The binder in these pages covers a surface of a GntR family transcriptional regulator from Prevotellaceae, whose sequence here may be just one domain. That surface includes an early helix and the loop after it, together with the last helix and its tail.

Target sequence: MNFRDGQPIYLQIAERLMDEILAGQYTADERVPGVRDYSALLQVNVNTTVKAFDVLVQKGILYNKRGLGSFVSPDAIQIISDLRQDDLLNQLLPDLAHQMQHLGIPISKVVERLQQLISQRQEVQNSMAQTTSIV

The binder has 86 residues in three helices and starts as: DDFNYYWRELIDFVAAAYRRYKERKAEADDDEDARDLLREFKAELKRKYKEIVREIREQGLPEDAILFGRAYRKFFREIMRRIERR

In silico complex, binder last:
């Protein structure tokens, strides 16, 4: 696993596991790899992985069963999604708003461009939704 | 496009698994056997889905794997709803 400078390694491990949950590799009430196994998979220190799992438990994304390991919370996808939205809005929007004021960019122009970009992705998703007719 | 390739692989698998499920359900002796068959069908879908997501991630496409997961959850919910109506 390649780690980025400037961010604690245990947070990057937590982000990876959140990505795997969002992708459905581990689903609600499913057991995730143990700290030892996950540390070996990522080739990182076990204590760093413990710290990452502790963060995820504190956020309610994982829960522990004594003697059985760590499990994906039924609410995990919603919790991760809310955290990612908050991070995006709190970090991206202030900088964007500042640049818009500096350059005189009207809000309507940004909305139009975002609608174009979002529409491209929705066309792909709509095509997939039509495939349920096989049942 | 790589995403459409993986989605086609999933759909082909689900269509085949659903045909097998229907055939076996038609021969089921009671409701408990039918529920076991449905549970088996769901497990087959889950295993295939995880295989595909692993492949997408192994190609270095973690964001695509997340989008695939969102699509799968919507698809699975609708498939189960249609099965319950039949």
């Amino acid at each position: 696993m390649n780690f980025r400078d400037g961010q604690p390694i245990y947070l990057q491990i937590a982000e990876r596991l959140m990505d795997e949950i969002l992708a459905g590799q581990y689903t609600a009430d499913e057991r995730v790899p143990g700290v030892r196994d996950y540390s070996a998979l990522l080739q990182v220190n076990v204590n760093t992985t413990v710290k990452a799992f502790d963060v995820l438990v504190q956020k309610g994304i994982l829960y522990n069963k004594r003697g059985l390991g760590s499990f994906v919370s039924p609410d995990a996808i919603q919790i991760i999604s809310d955290l990612r939205q908050d991070d995006l809005l709190n970090q991206l929007l202030p900088d964007l708003a500042h640049q818009m004021q500096h350059l005189g960019i009207p809000i309507s122009k940004v909305v139009e461009r975002l609608q174009q970009l979002i529409s491209q992705r929705q066309e792909v998703q709509n095509s997939m939704a039509q495939t349920t007719s096989i049942v | 496009d790589d995403f459409n390739y993986y989605w086609r692989e999933l759909i082909d698998f689900v269509a085949a698994a659903y045909r097998r499920y229907k055939e076996r359900k038609a021969e089921a002796d009671d409701d408990e056997d039918a529920r076991d068959l449905l549970r088996e069908f769901k497990a087959e879908l889950k295993r295939k889905y995880k295989e595909i997501v692993r492949e997408i991630r192994e190609q270095g496409l973690p964001e695509d794997a997340i989008l695939f997961g969102r699509a799968y959850r919507k698809f699975f919910r609708e498939i189960m709803r249609r099965i319950e109506r039949r």

Every structure and every effect on binding comes from computer prediction, not measurement. Each mutant is compared with the baseline, the best design so far. The starting design has no reliable placement on the target, so its contacts are unknown.

What happens to affinity when the binder takes tyrosine 18 to lysine in helix 1 and isoleucine 66 to valine in helix 3? Predicted affinity falls. The mutant also lacks a reliable placement, so contacts offer no explanation, and the baseline stays.

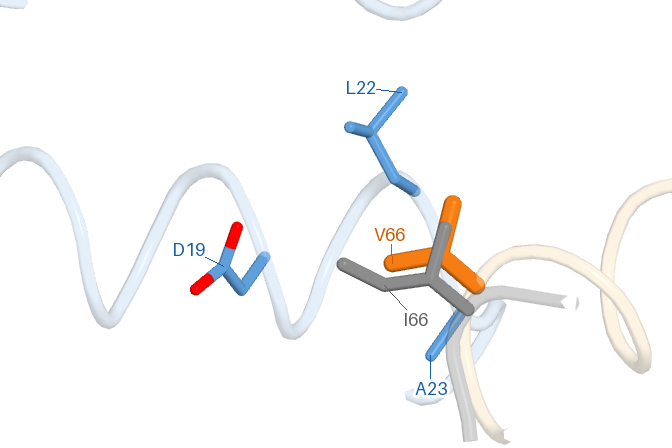
Isoleucine 66 to valine near target Asp19, Leu22 and Ala23, with the old side chain gray, the new one orange and target residues blue. Throughout, dashed lines are the polar contacts of just the one model drawn; the description keeps to bonds found in a majority of the models.

Would alanine 26 to serine, in helix 1, make a stronger or a weaker candidate? Neither; it is predicted to be equivalent. The binding position remains uncertain, and the added hydroxyl is not kept.

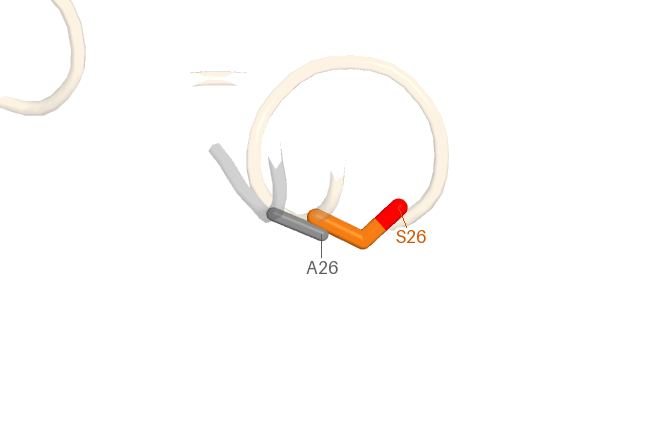
Alanine 26 to serine, with no target residue close enough to draw.

What do arginine 73 to asparagine and phenylalanine 75 to leucine, both in helix 3, do to affinity? They lower it, by prediction. With no dependable complex to inspect, the cause is unclear. Both are dropped.

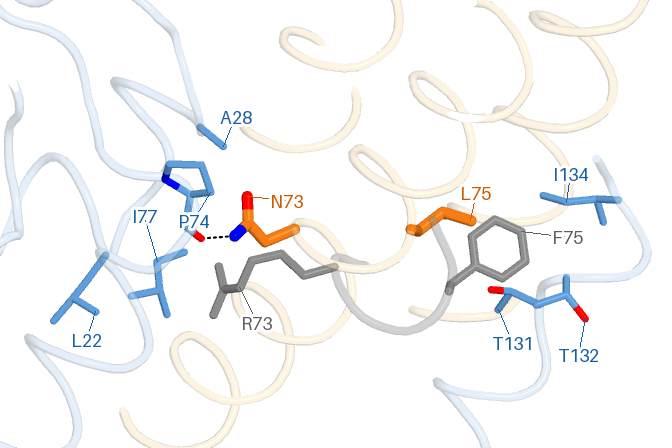
Arginine 73 to asparagine and phenylalanine 75 to leucine, with target residues including Leu22, Ile77 and Thr132.

What happens when alanine 15 to arginine enters helix 1? Predicted affinity rises, and the binder now has a credible placement. Arg15 just grazes Ile134 in the target's tail. Its greater reach may help, though so light a contact hardly explains the gain. This mutant becomes the baseline.

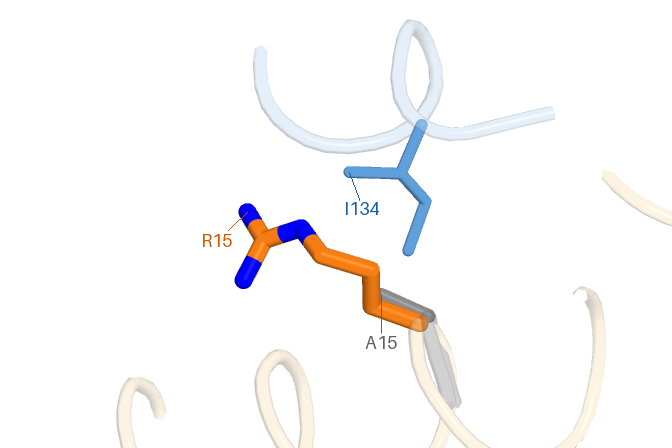
Alanine 15 to arginine beside target Ile134.

Would tyrosine 49 to glutamine, glycine 69 to glutamine and phenylalanine 75 to tryptophan make a stronger or a weaker candidate? Tyr49, in helix 2, hydrogen bonds to the backbone of target Ala23 and rests on Gly24. In helix 3, Gly69 brushes target Leu22 and Ala23, and Phe75 lies against Thr132. The mutant is predicted to be far weaker and loses its reliable placement. Lost aromatic packing at 49 or crowding at 69 or 75 could be responsible. None is kept.

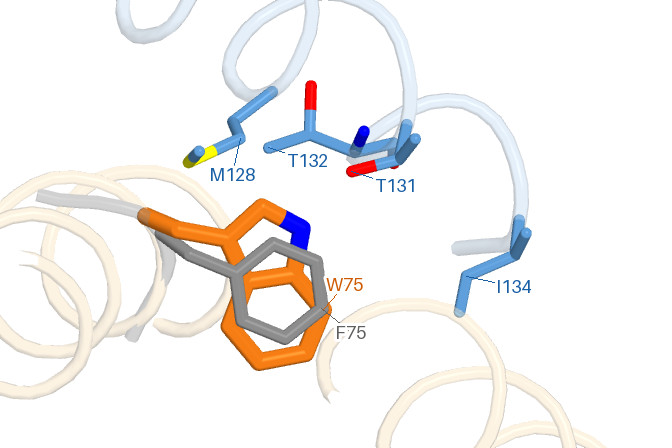
Phenylalanine 75 to tryptophan, overlaid on the baseline's pose near target Met128, Thr131, Thr132 and Ile134.

What do arginine 57 to phenylalanine and proline 62 to histidine do to affinity? Arg57, in helix 2, forms a salt bridge with target Glu20 but sits near the like charge of Arg16; Pro62, in helix 3, has no lasting contact. They raise predicted affinity greatly. Phe57 spreads over target Asp19, Glu20 and Ala23, while His62 leans on Arg16 and hydrogen bonds to Asp19. Relieving repulsion and covering more of this helix probably outweigh the lost salt bridge, though the credit cannot be divided. Both join the baseline.

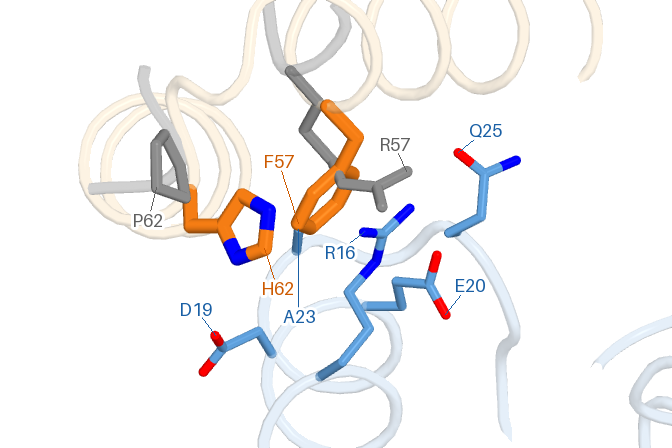
Arginine 57 to phenylalanine and proline 62 to histidine, with target Arg16, Asp19, Glu20, Ala23 and Gln25.

What happens with asparagine 4 to aspartate, at a helix 1 position with no lasting target contact? Predicted affinity holds steady. Asp4 finds no partner either, and the baseline is unchanged.

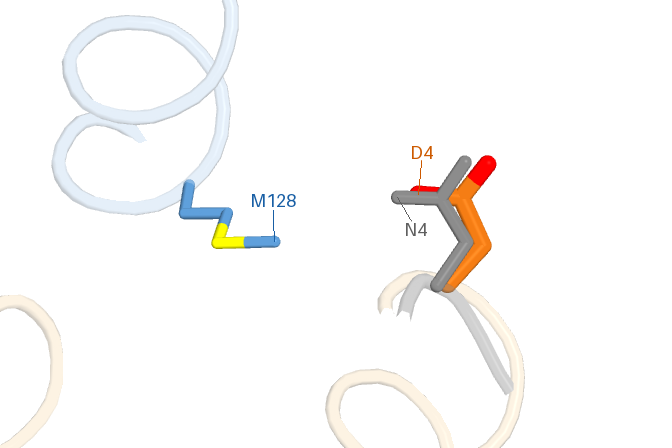
Asparagine 4 to aspartate near target Met128.

Would lysine 50 to asparagine make a stronger or a weaker candidate? Lys50, in helix 2, pairs with target Glu30 and hydrogen bonds through its backbone to Gln25. Weaker, the prediction suggests. That backbone bond survives, but short, neutral Asn50 cannot form the salt bridge, the likely cause. Binder Tyr49 and Arg54 also lose contacts with the target's loop. Lysine stays.

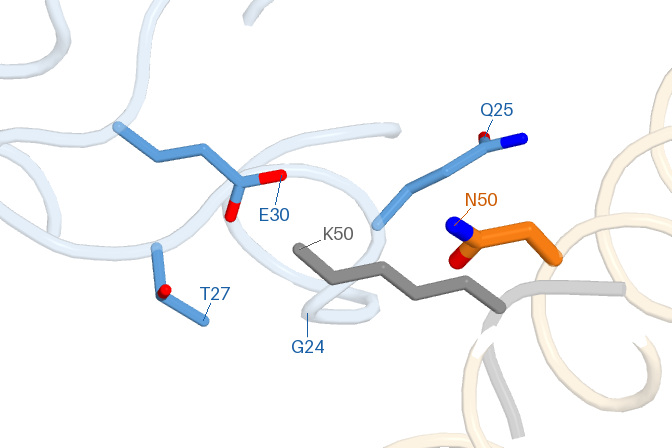
Lysine 50 to asparagine with target Gly24, Gln25, Thr27 and Glu30.

What do asparagine 4 to leucine, tyrosine 6 to lysine, isoleucine 56 to methionine and phenylalanine 75 to valine do to affinity? Of the old residues, only Phe75 steadily touches the target, at Thr131 and Thr132. They raise predicted affinity. Leu4 meets target Ser127 and Val75 meets Ile134, while Lys6 and Met56 make no lasting contact. Binder Trp7 gains hydrogen bonds to target Thr132 and the backbone of Met128. The smaller valine may let the target's last helix settle differently, but no mutation is tested alone. All four carry forward.

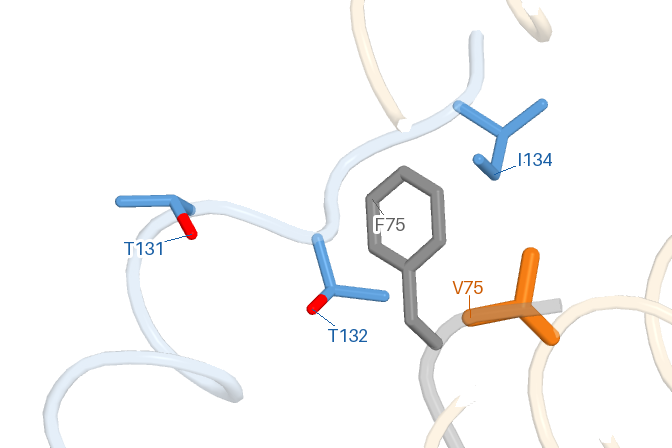
Phenylalanine 75 to valine with target Thr131, Thr132 and Ile134.

What happens with leucine 4 to glutamate and leucine 67 to arginine? Leu4 rests on target Ser127, and Leu67, in helix 3, on Gln125 and Met128. Predicted affinity falls. Glu4 loses contact, the binder's Arg67 approaches the positive charge of target Arg121, and binder Trp7 loses both hydrogen bonds. Repulsion and lost packing are both plausible causes. The pair is discarded.

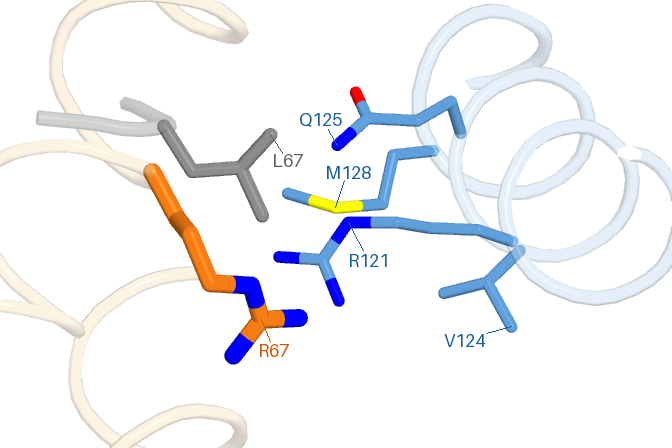
Leucine 67 to arginine with target Arg121, Val124, Gln125 and Met128.

Would alanine 34 to histidine, at a helix 2 position without lasting target contact, make a stronger or a weaker candidate? Neither, by prediction. His34 also stays clear of the target and is not adopted.

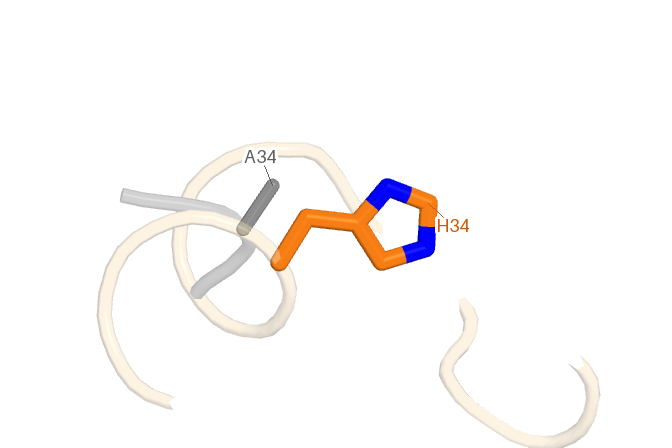
Alanine 34 to histidine, with no target residue close enough to draw.

What do phenylalanine 3 to tryptophan and tyrosine 49 to phenylalanine do to affinity? Phe3, in helix 1, covers target Val124 and Met128; Tyr49 still touches Gly24 and bonds to the Ala23 backbone. Nothing meaningful; predicted affinity holds steady. Both new rings keep the same packing partners. The hydrogen bond at 49 disappears, suggesting that the hydroxyl is dispensable. The baseline stands.

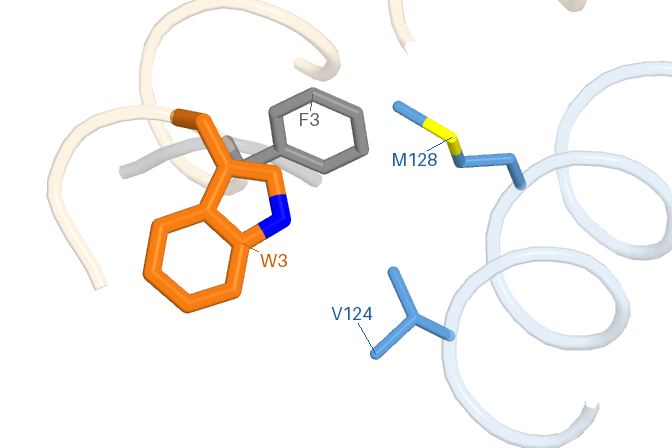
Phenylalanine 3 to tryptophan with target Val124 and Met128.

What happens with phenylalanine 57 to proline and arginine 82 to leucine? Phe57 now lies across target Arg16, Asp19, Glu20 and Ala23, and Arg82, in helix 3, against Val135. Predicted affinity falls sharply, and no reliable placement remains. Proline removes a broad ring and tends to disrupt helices, making it the likelier cause, though Leu82 may contribute. Neither is kept.

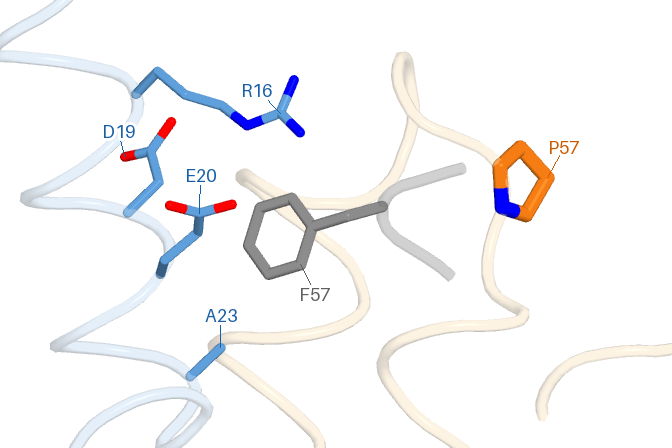
Phenylalanine 57 to proline, overlaid on the baseline's pose with target Arg16, Asp19, Glu20 and Ala23.

Would arginine 15 to glutamine make a stronger or a weaker candidate? Arg15 now hydrogen bonds to the backbone of target Ser133 and lies along Ile134. Neither; the two are predicted to be equivalent. Gln15 keeps both contacts, so reach and hydrogen bonding seem to matter more than charge. Arginine remains.

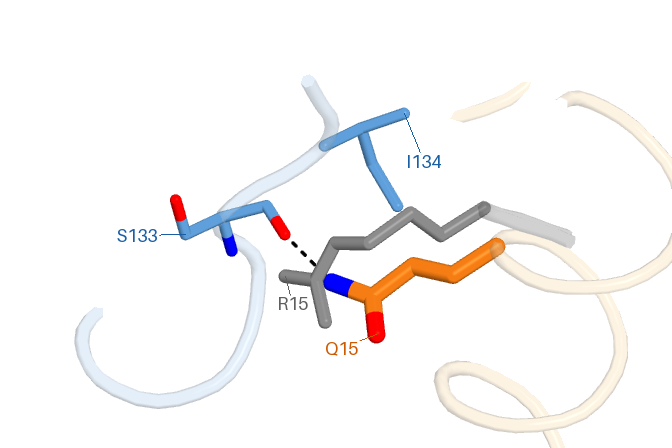
Arginine 15 to glutamine with target Ser133 and Ile134.

What does phenylalanine 3 to leucine do to affinity, given that the ring covers target Val124 and Met128? Nothing meaningful is predicted. Leu3 keeps only Met128, suggesting that an aliphatic side chain can suffice here. Phenylalanine stays.

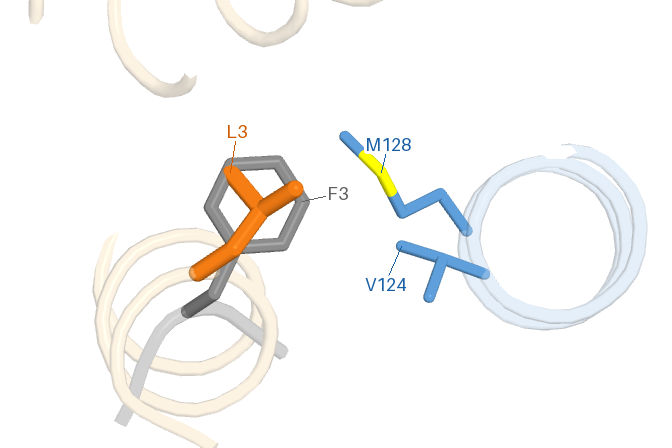
Phenylalanine 3 to leucine with target Val124 and Met128.

What happens with isoleucine 66 to leucine and arginine 73 to isoleucine? Ile66 nestles against target Asp19 and Leu22, and Arg73 hydrogen bonds to the Leu22 backbone. Predicted affinity falls. Leu66 keeps both partners and adds Ala23, but Ile73 loses touch with the target. The missing hydrogen bond is the likelier cause, though it is not isolated. Both are dropped.

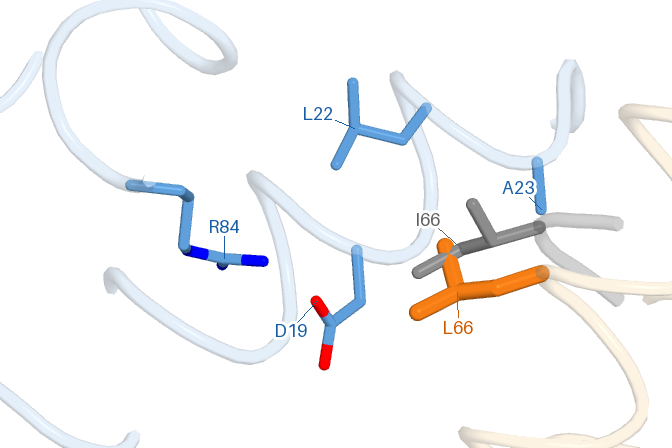
Isoleucine 66 to leucine with target Asp19, Leu22, Ala23 and Arg84.

Would valine 53 to leucine, leucine 67 to glutamate and arginine 86 to glutamine make a stronger or a weaker candidate? Val53, in helix 2, touches target Gln25; Leu67 rests on Gln125 and Met128; terminal Arg86 has no lasting contact. Stronger, the prediction suggests. The longer Leu53 spans target Ala23, Gly24 and Gln25. Glu67 only skims Arg121, Gln125 and Met128, and Gln86 stays clear. Wider loop coverage may help, as may a negative charge near target Arg121, although no salt bridge appears. All three are kept.

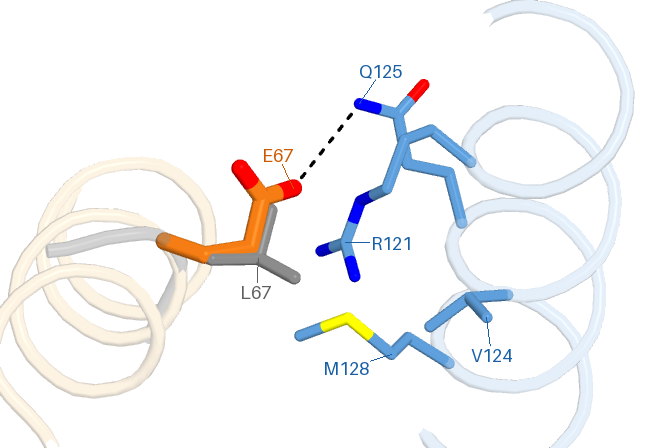
Leucine 67 to glutamate with target Arg121, Val124, Gln125 and Met128.

This mutant is the best design overall, with a confidently modelled interface and predicted binding far better than at the start.

Final sequence: DDFLYKWRELIDFVRAAYRRYKERKAEADDDEDARDLLREFKAELKRKYKEILREMFEQGLHEDAIEFGRAYRKVFREIMRRIERQ

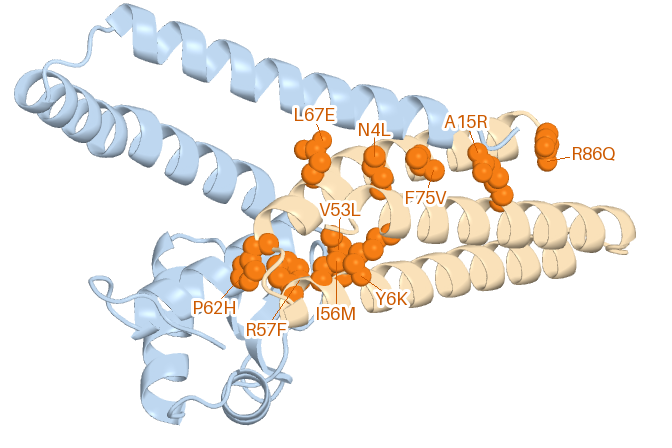
The whole final complex, target pale blue and binder pale orange, with side chains that differ from the start as orange spheres.

The predictions favor a binder that holds two parts of this target. On the early helix and loop, they favor Phe57 over target Asp19, Glu20 and Ala23, His62 bonding to Asp19, and Ile66 against Leu22. Leu53 and an aromatic ring at 49 cover the turn around target Gly24, Lys50 supplies a positive partner for Glu30, and Arg73 reaches the Leu22 backbone.

On the last helix and tail, they favor a sizeable hydrophobic residue at binder position 3 against target Met128, Leu4 on Ser127, Trp7 bonding to Met128, Thr131 and Thr132, a long hydrogen bond donor at 15 for the Ser133 backbone, and compact Val75 on Thr132.

They disfavor giving up the lysine at 50. With less certainty, since these mutations came in groups, they also argue against positive charge near target Arg16 or Arg121, proline at binder position 57, shorter side chains at 73, and added bulk at 69 or 75.